The target is a 2-aminomuconate deaminase from a Euryarchaeota archaeon.

Target sequence: MKTDAAPQPVGAYVHCRREGDMLFLSGVGSRLPDGSGIAGGATEDADGNPQEYDVVAQTEQVIANVRAILEAAGSSLDRVVDVTVFLTNMRRDFPDFNATWARHFEDLGVARTTVEVGALPTPIAVEFKVVARA

Starting minibinder sequence: GLVRVEVQLLKLDGIPYIVVIPVYADGYEDIYVYPTPIDVLDPANRDEVLAKVRELLRQVGLDPDDYELRYRH

Structure prediction before any mutation:
């Protein structure tokens, strides 16, 4: 075990902006809270080459990260209003993403838009942009 | 303009968090949620938590000596 006198990672934060009764989250990806990596594996290796990844694991972590910031802000997942979902590979990943989404959100009445994007700033397969009630 | 900075300390699913909340005129806020290995709810760690809060304020461009820190629940 390494000796570490300093607190663990400060730069792996999530951010939202509260405006009145609404919370606007910055884009939330699938990074693990401890900074150790991307849940389910990155979509690219260190050289930028595609590699295998698990979009279900990524989606679960995105949802967990959204839950964490909402609860820290005094809200909860059942107060989410609108989500834009960004996928980097719609045809490959939409069925598994959508089944995972349904397990968490199908009874909550969330307005959802899902789009494919050419890239995200980190090598992830899925990212959410979330608006919630505070 | 920035009116005050609030701080919230909590654990979610066993993970401690420091939450730094600049509060602006008209009541809108930025909320920065930082996971940490420091057990923020243990009173024995109060000085270490305060030092970390001050570090986090500097990381978001705020001078910790310019603001009265108020703890939220």

All structures and outcomes here were computed by a predictive model, and none was measured in an assay.

## Variant 1: positions 17 and 33

With Tyr17→Leu + Val33→Trp, the binder was far less likely to bind, by the model, and the starting design remained the reference. Tyr17, on the binder's second strand, had rested against target Ala68. Val33, on the third, had paired its backbone with target Val14 and packed against helix residues Ile69 and Ala72. Tryptophan may have been too bulky there, but the variant had no reliable pose, and neither change was tested alone.

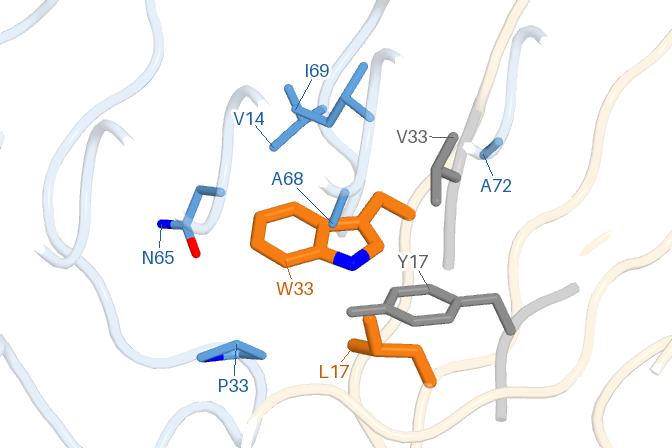
Tyr17→Leu + Val33→Trp near target Val14, Ala68, Ile69 and Ala72, with old side chains gray, new ones orange and target residues blue. Throughout, dashed lines are the polar contacts of just the one model drawn; the text follows the consensus of the predictions, so the two can differ.

## Variant 2: position 10

Leu10→Lys left predicted binding essentially unchanged and was not kept. This first-strand leucine had only grazed target Ala72, and lysine brushed Glu71 as well without forming a salt bridge. The position seemed too peripheral for charge to matter.

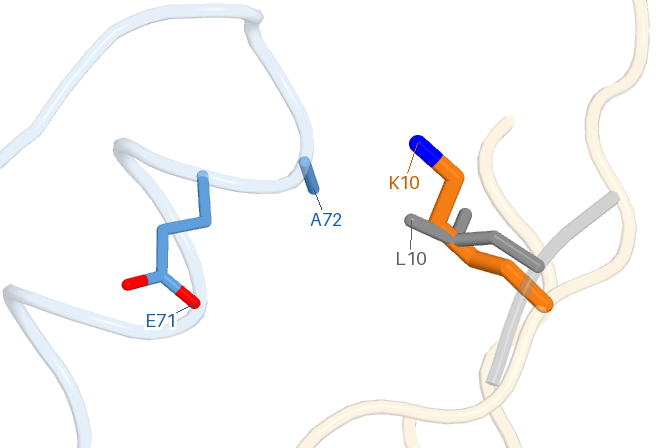
Leu10→Lys beside target Glu71 and Ala72.

## Variant 3: positions 8 and 19

Gln8→Tyr + Val19→Phe was predicted to diminish binding sharply and was discarded. Both original residues, on the binder's first and second strands, had lightly touched target Ala72. Aromatic rings could have crowded the helix, though the model found no convincing placement from which to judge either change.

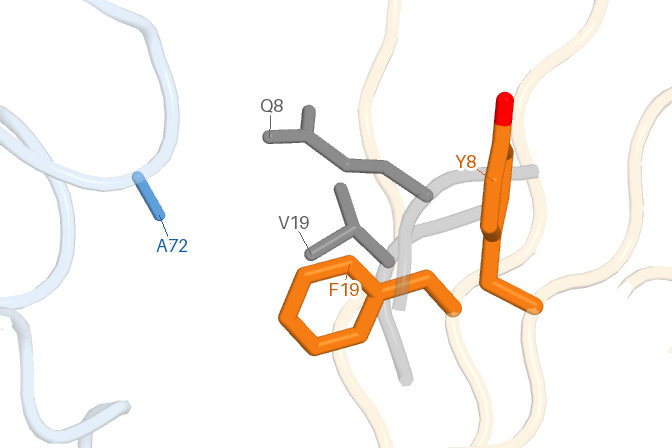
Gln8→Tyr + Val19→Phe near target Ala72.

## Variant 4: positions 28 and 30

Tyr28→Arg + Asp30→Tyr scored about level with the reference, which stayed. On the third strand, Arg28 replaced packing against target Arg17 and Glu19 with a like charge near Arg17. Tyr30 gave up a hydrogen bond to target His15 and a salt bridge to Arg17, packing instead on Val14 and Arg17. The binder shifted and gained a backbone hydrogen bond from its Ile31 to His15, which may have helped offset those losses.

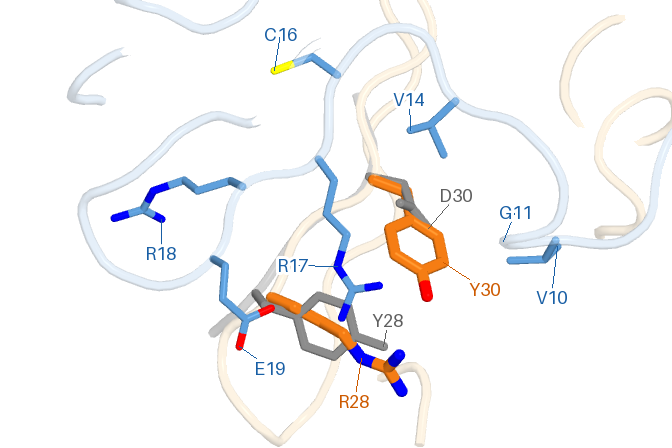
Tyr28→Arg + Asp30→Tyr near target Val14, Arg17 and Glu19, with the old binder laid onto the new pose.

## Variant 5: position 12

The Leu12→Trp variant was predicted to bind more weakly and was dropped. Leucine had packed from the first strand against target Ala68 and Glu71. Tryptophan kept both contacts and reached Arg67, while binder Asp13 lost its salt bridge to that arginine. The large ring probably disturbed the fit of its neighbouring loop.

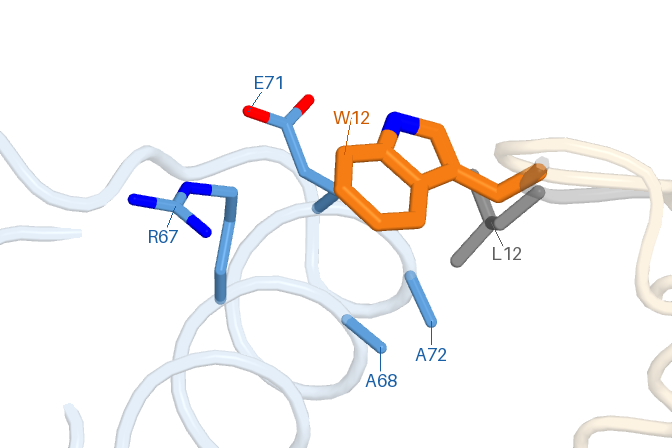
Leu12→Trp against target Arg67, Ala68 and Glu71.

## Variant 6: position 32

Predicted binding was reduced by Tyr32→Met, so tyrosine stayed. Its ring had lain against target Tyr13 and His15, whereas methionine made only glancing contact with Val14 and His15. A flexible chain was apparently a poor substitute for a broad, flat surface on this part of the third strand.

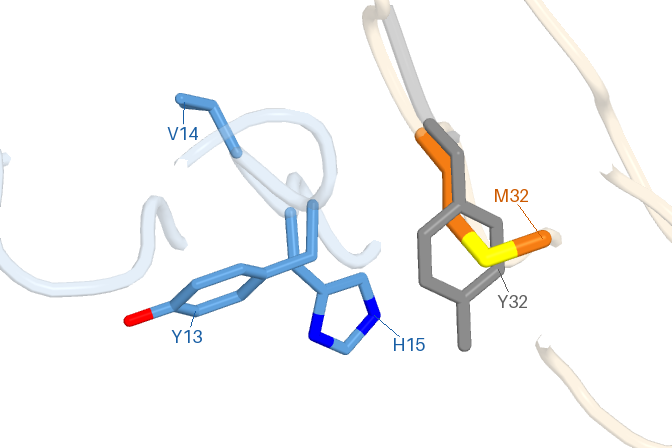
Tyr32→Met beside target Tyr13, Val14 and His15.

## Variant 7: positions 29 and 48

Glu29→Lys + Glu48→Pro made no appreciable difference to predicted binding and was not retained. Lysine preserved the backbone pairing with target Arg18 but turned a salt bridge into a close approach of like charges. Position 48, in the binder's helix, made no lasting contact either way. In the shifted pose, binder Asp13 lost its bridge to target Arg67, while binder Arg72 hydrogen-bonded to the backbone of target Glu71 and Ala72, perhaps compensating.

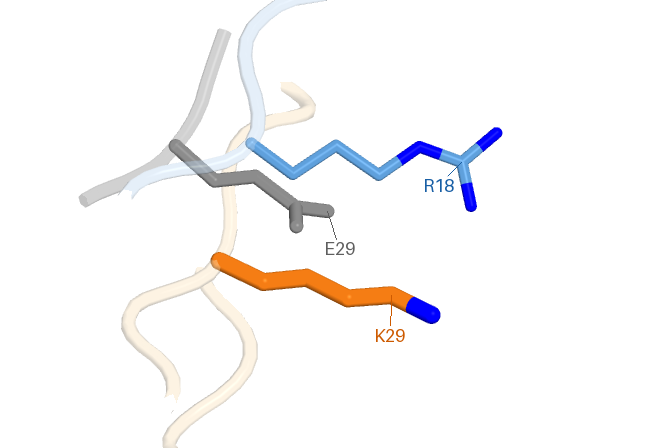
Glu29→Lys next to target Arg18.

## Variant 8: positions 28 and 56

Tyr28→Asn + Leu56→Ala was about as likely to bind as the reference, by the model, and was set aside. Asparagine lost the packing on target Arg17 but stayed against Glu19, hydrogen-bonding to it and to the Gly20 backbone. Polar contacts could apparently stand in for the ring. Helix position 56 stayed clear of the target.

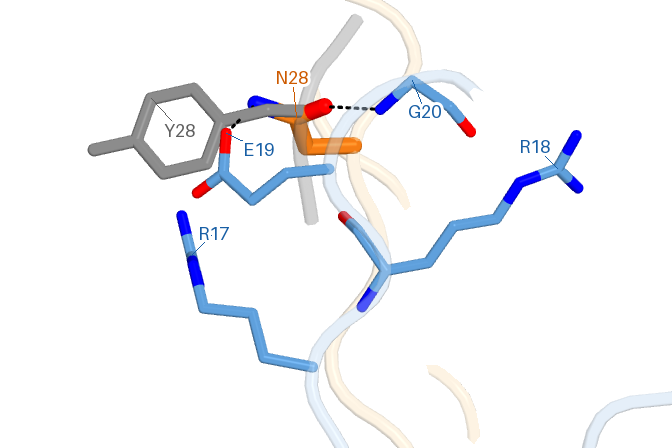
Tyr28→Asn near target Arg17, Glu19 and Gly20.

## Variant 9: position 37

Pro37→Ala was predicted to boost binding, and this variant became the reference. Neither residue at this loop position held a contact with the target, so the effect was presumably indirect: removing proline's backbone constraint may have let the binder settle differently. In the new pose, binder Leu12 reached target Ala72, and binder Arg72 hydrogen-bonded to the backbone of target Glu71 and Ala72. Binder Val33 lost its packing on target Ile69.

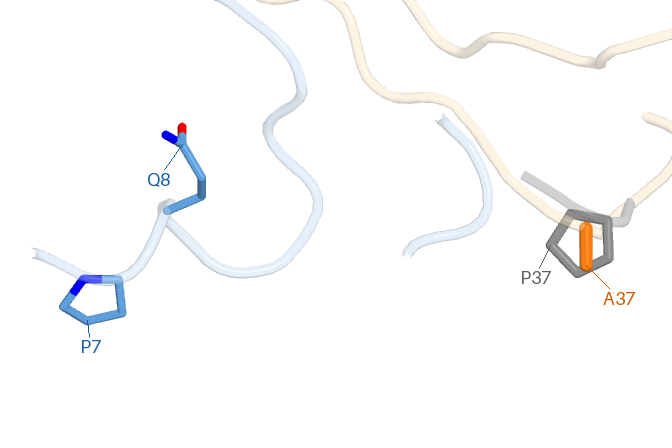
Pro37→Ala, shown with target Pro7 and Gln8.

## Variant 10: positions 8 and 59

Predicted binding held steady with Gln8→Trp + Gln59→Leu, and neither change was adopted. Trp8 lost glutamine's slight contact with target Ala72. Helix residue Gln59 had no persistent contact in this reference, and leucine only skimmed target Tyr13. The added hydrophobic surface found little to pack against.

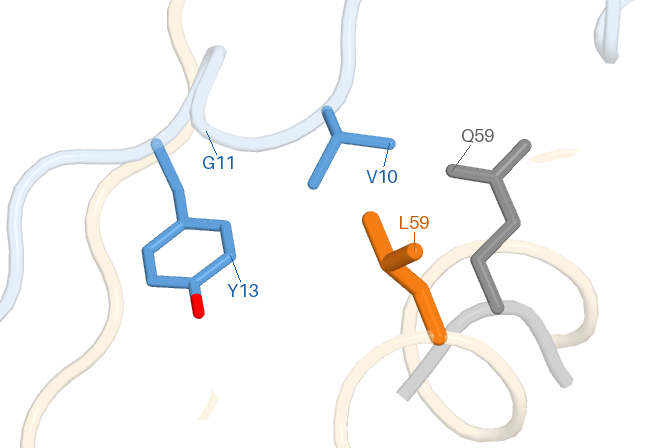
Gln59→Leu near target Val10, Gly11 and Tyr13.

## Variant 11: position 29

Glu29→Trp was neither superior nor inferior by the score, leaving the reference in place. Tryptophan retained the backbone pairing and packing with target Arg18 but lost the salt bridge. That bridge seemed dispensable, at least with a ring lying against the arginine.

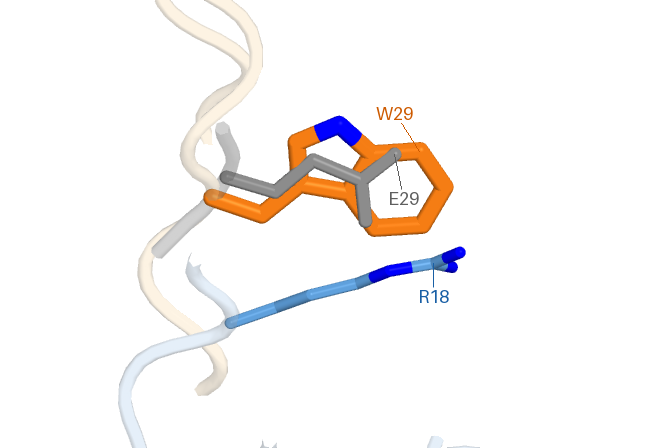
Glu29→Trp against target Arg18.

## Variant 12: positions 28 and 31

With Tyr28→Arg + Ile31→Phe, predicted binding was roughly unchanged, and the pair was not taken up. Arg28 packed on target Arg17 despite their like charges. Phe31 kept isoleucine's packing on target Cys16 and Ala73 and extended the backbone pairing from Cys16 to His15. The accompanying shift cost binder Leu12 its contact with target Ala72, Tyr32 its packing on His15, and Arg72 its hydrogen bond to Glu71. Gains and losses may have cancelled.

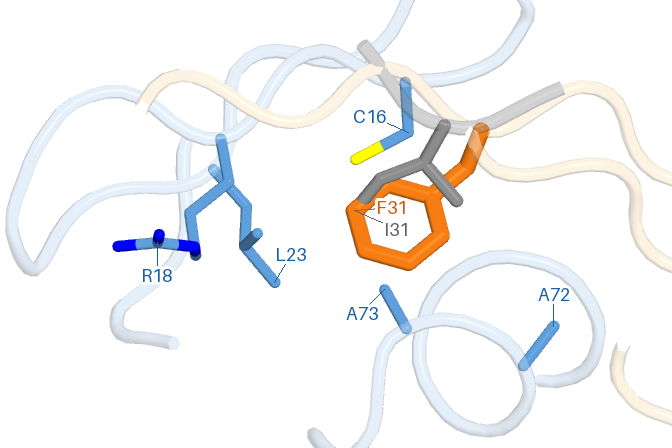
Ile31→Phe near target Cys16, Leu23 and Ala73.

## Variant 13: positions 13 and 29

Asp13→Arg + Glu29→Ser was superior by the score and became the reference, carrying Ala37 along. Loop residue Asp13 had no stable contact in the preceding pose. Arginine formed a salt bridge with target Glu71 and packed on Arg67, despite the like charge. Ser29 kept only the backbone pairing with target Arg18. The new bridge was a plausible source of the gain, although the two changes were not separated.

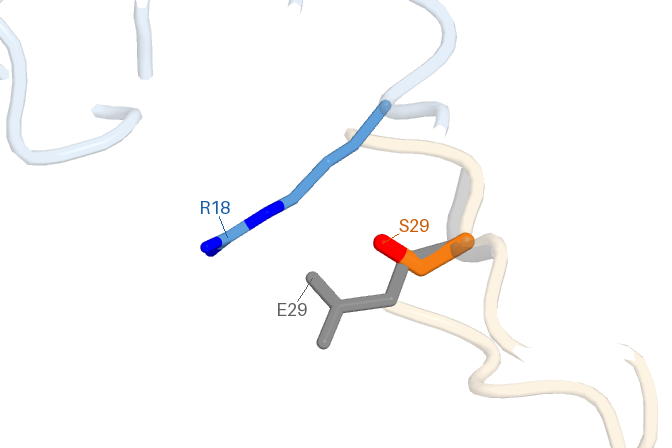
Glu29→Ser beside target Arg18.

## Variant 14: positions 12 and 55

Leu12→Tyr + Glu55→His was predicted to diminish binding and was rejected. Tyrosine kept target Ala68 and Glu71 but exchanged Ala72 for Arg67, and binder Arg13 lost its salt bridge to Glu71. Helix position 55 had no regular contact before or after. Its contribution could not be excluded, but the resemblance to Leu12→Trp suggested that a ring at 12 interfered with residue 13.

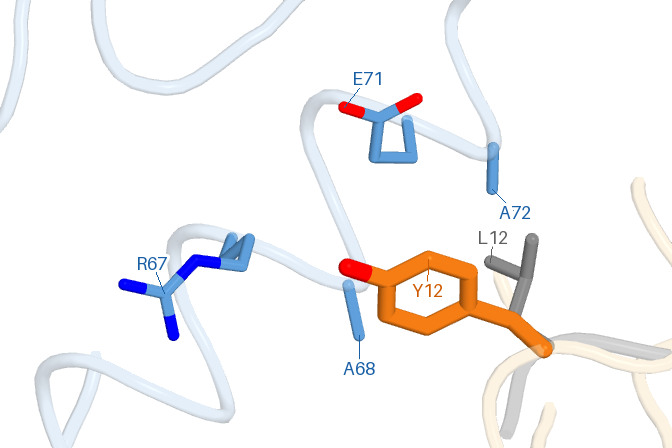
Leu12→Tyr against target Arg67, Ala68, Glu71 and Ala72.

## Variant 15: positions 28 and 31

Tyr28→Arg + Ile31→Phe, now added to the design with Arg13 and Ser29, was predicted to bind more tightly and became the reference. Phe31 again paired with the backbone of target His15 and Cys16, and Arg28 packed on Glu19 as well as Arg17. As the pose shifted, binder Tyr17, Val19 and Asp30 gained packing on target Ala68, Ala72 and Val14, respectively, while Asp30 and Tyr32 lost contacts with His15.

The same pair had been neutral earlier, so its value appeared to depend on the background. The contacts did not fully explain why.

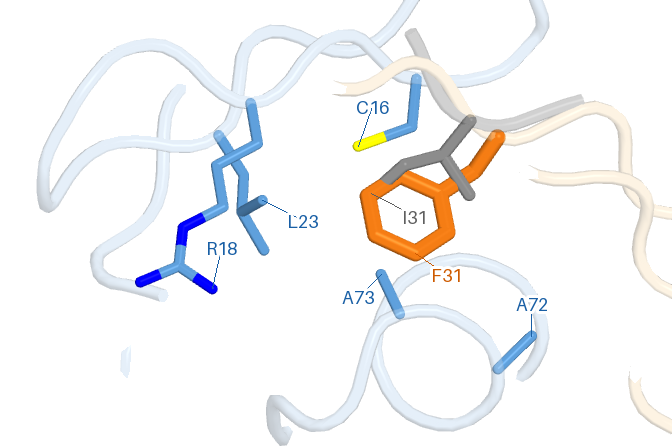
Ile31→Phe shown with target Cys16, Arg18, Leu23 and Ala73.

## Variant 16: positions 8 and 29

Gln8→Asp + Ser29→Glu improved predicted binding, and both changes were kept. The restored glutamate recovered its packing and salt bridge with target Arg18, and binder Gly27 added a backbone hydrogen bond to the same residue. Asp8 lost the faint contact with target Ala72. The interactions at Arg18 offered the simplest explanation, but position 29 had tolerated very different residues, and Asp8 may have contributed indirectly.

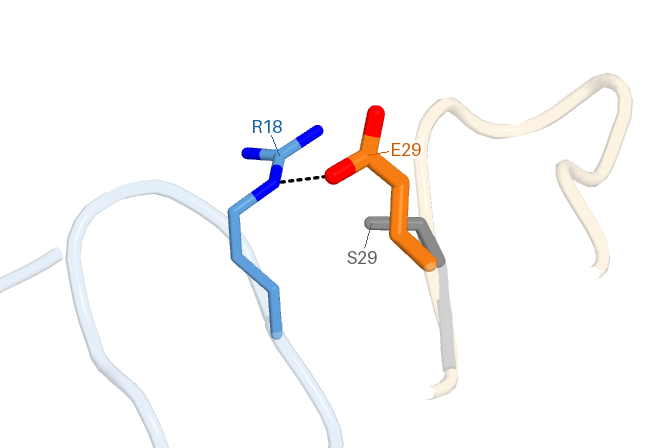
Ser29→Glu next to target Arg18.

## The design and its target

Variant 16 was the best overall, with a confidently modelled interface and far better predicted binding than the start. It carried Gln8→Asp + Asp13→Arg + Tyr28→Arg + Ile31→Phe + Pro37→Ala.

Final sequence: GLVRVEVDLLKLRGIPYIVVIPVYADGREDFYVYPTAIDVLDPANRDEVLAKVRELLRQVGLDPDDYELRYRH

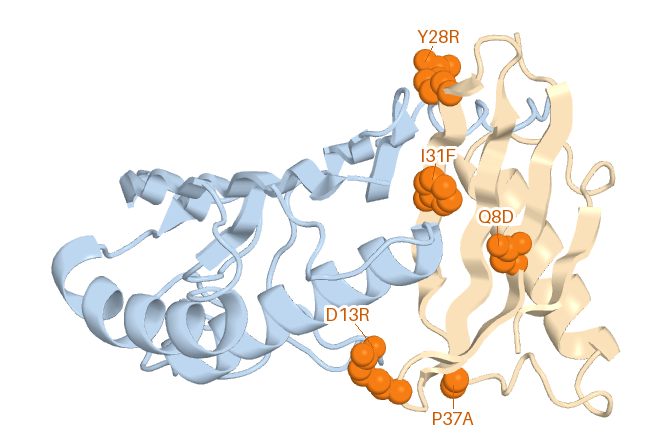
The whole final complex, with the target pale blue, the binder pale orange and side chains that differ from the start as orange spheres.

The predictions favored a binder strand whose positions 29, 31 and 33 paired with the target backbone at His15, Cys16 and Arg18. Along it, they favored a hydrophobic residue at 31 against target Cys16 and Ala73, tyrosine over methionine at 32, and a compact valine at 33 against Ile69 and Ala72. Glutamate at 29 and aspartate at 30 complemented target Arg18 and Arg17, though neither salt bridge appeared essential, and position 28 accepted varied side chains.

Against the target helix, the preferred design had leucine at 12, tyrosine at 17 and valine at 19, with arginine at 13 reaching target Glu71. Away from direct contact, alanine was favored over proline at 37. The main thing to avoid was extra bulk facing that helix: every variant that introduced an aromatic ring at 12, 19 or 33 was predicted to bind more weakly, though only Leu12→Trp was tested alone.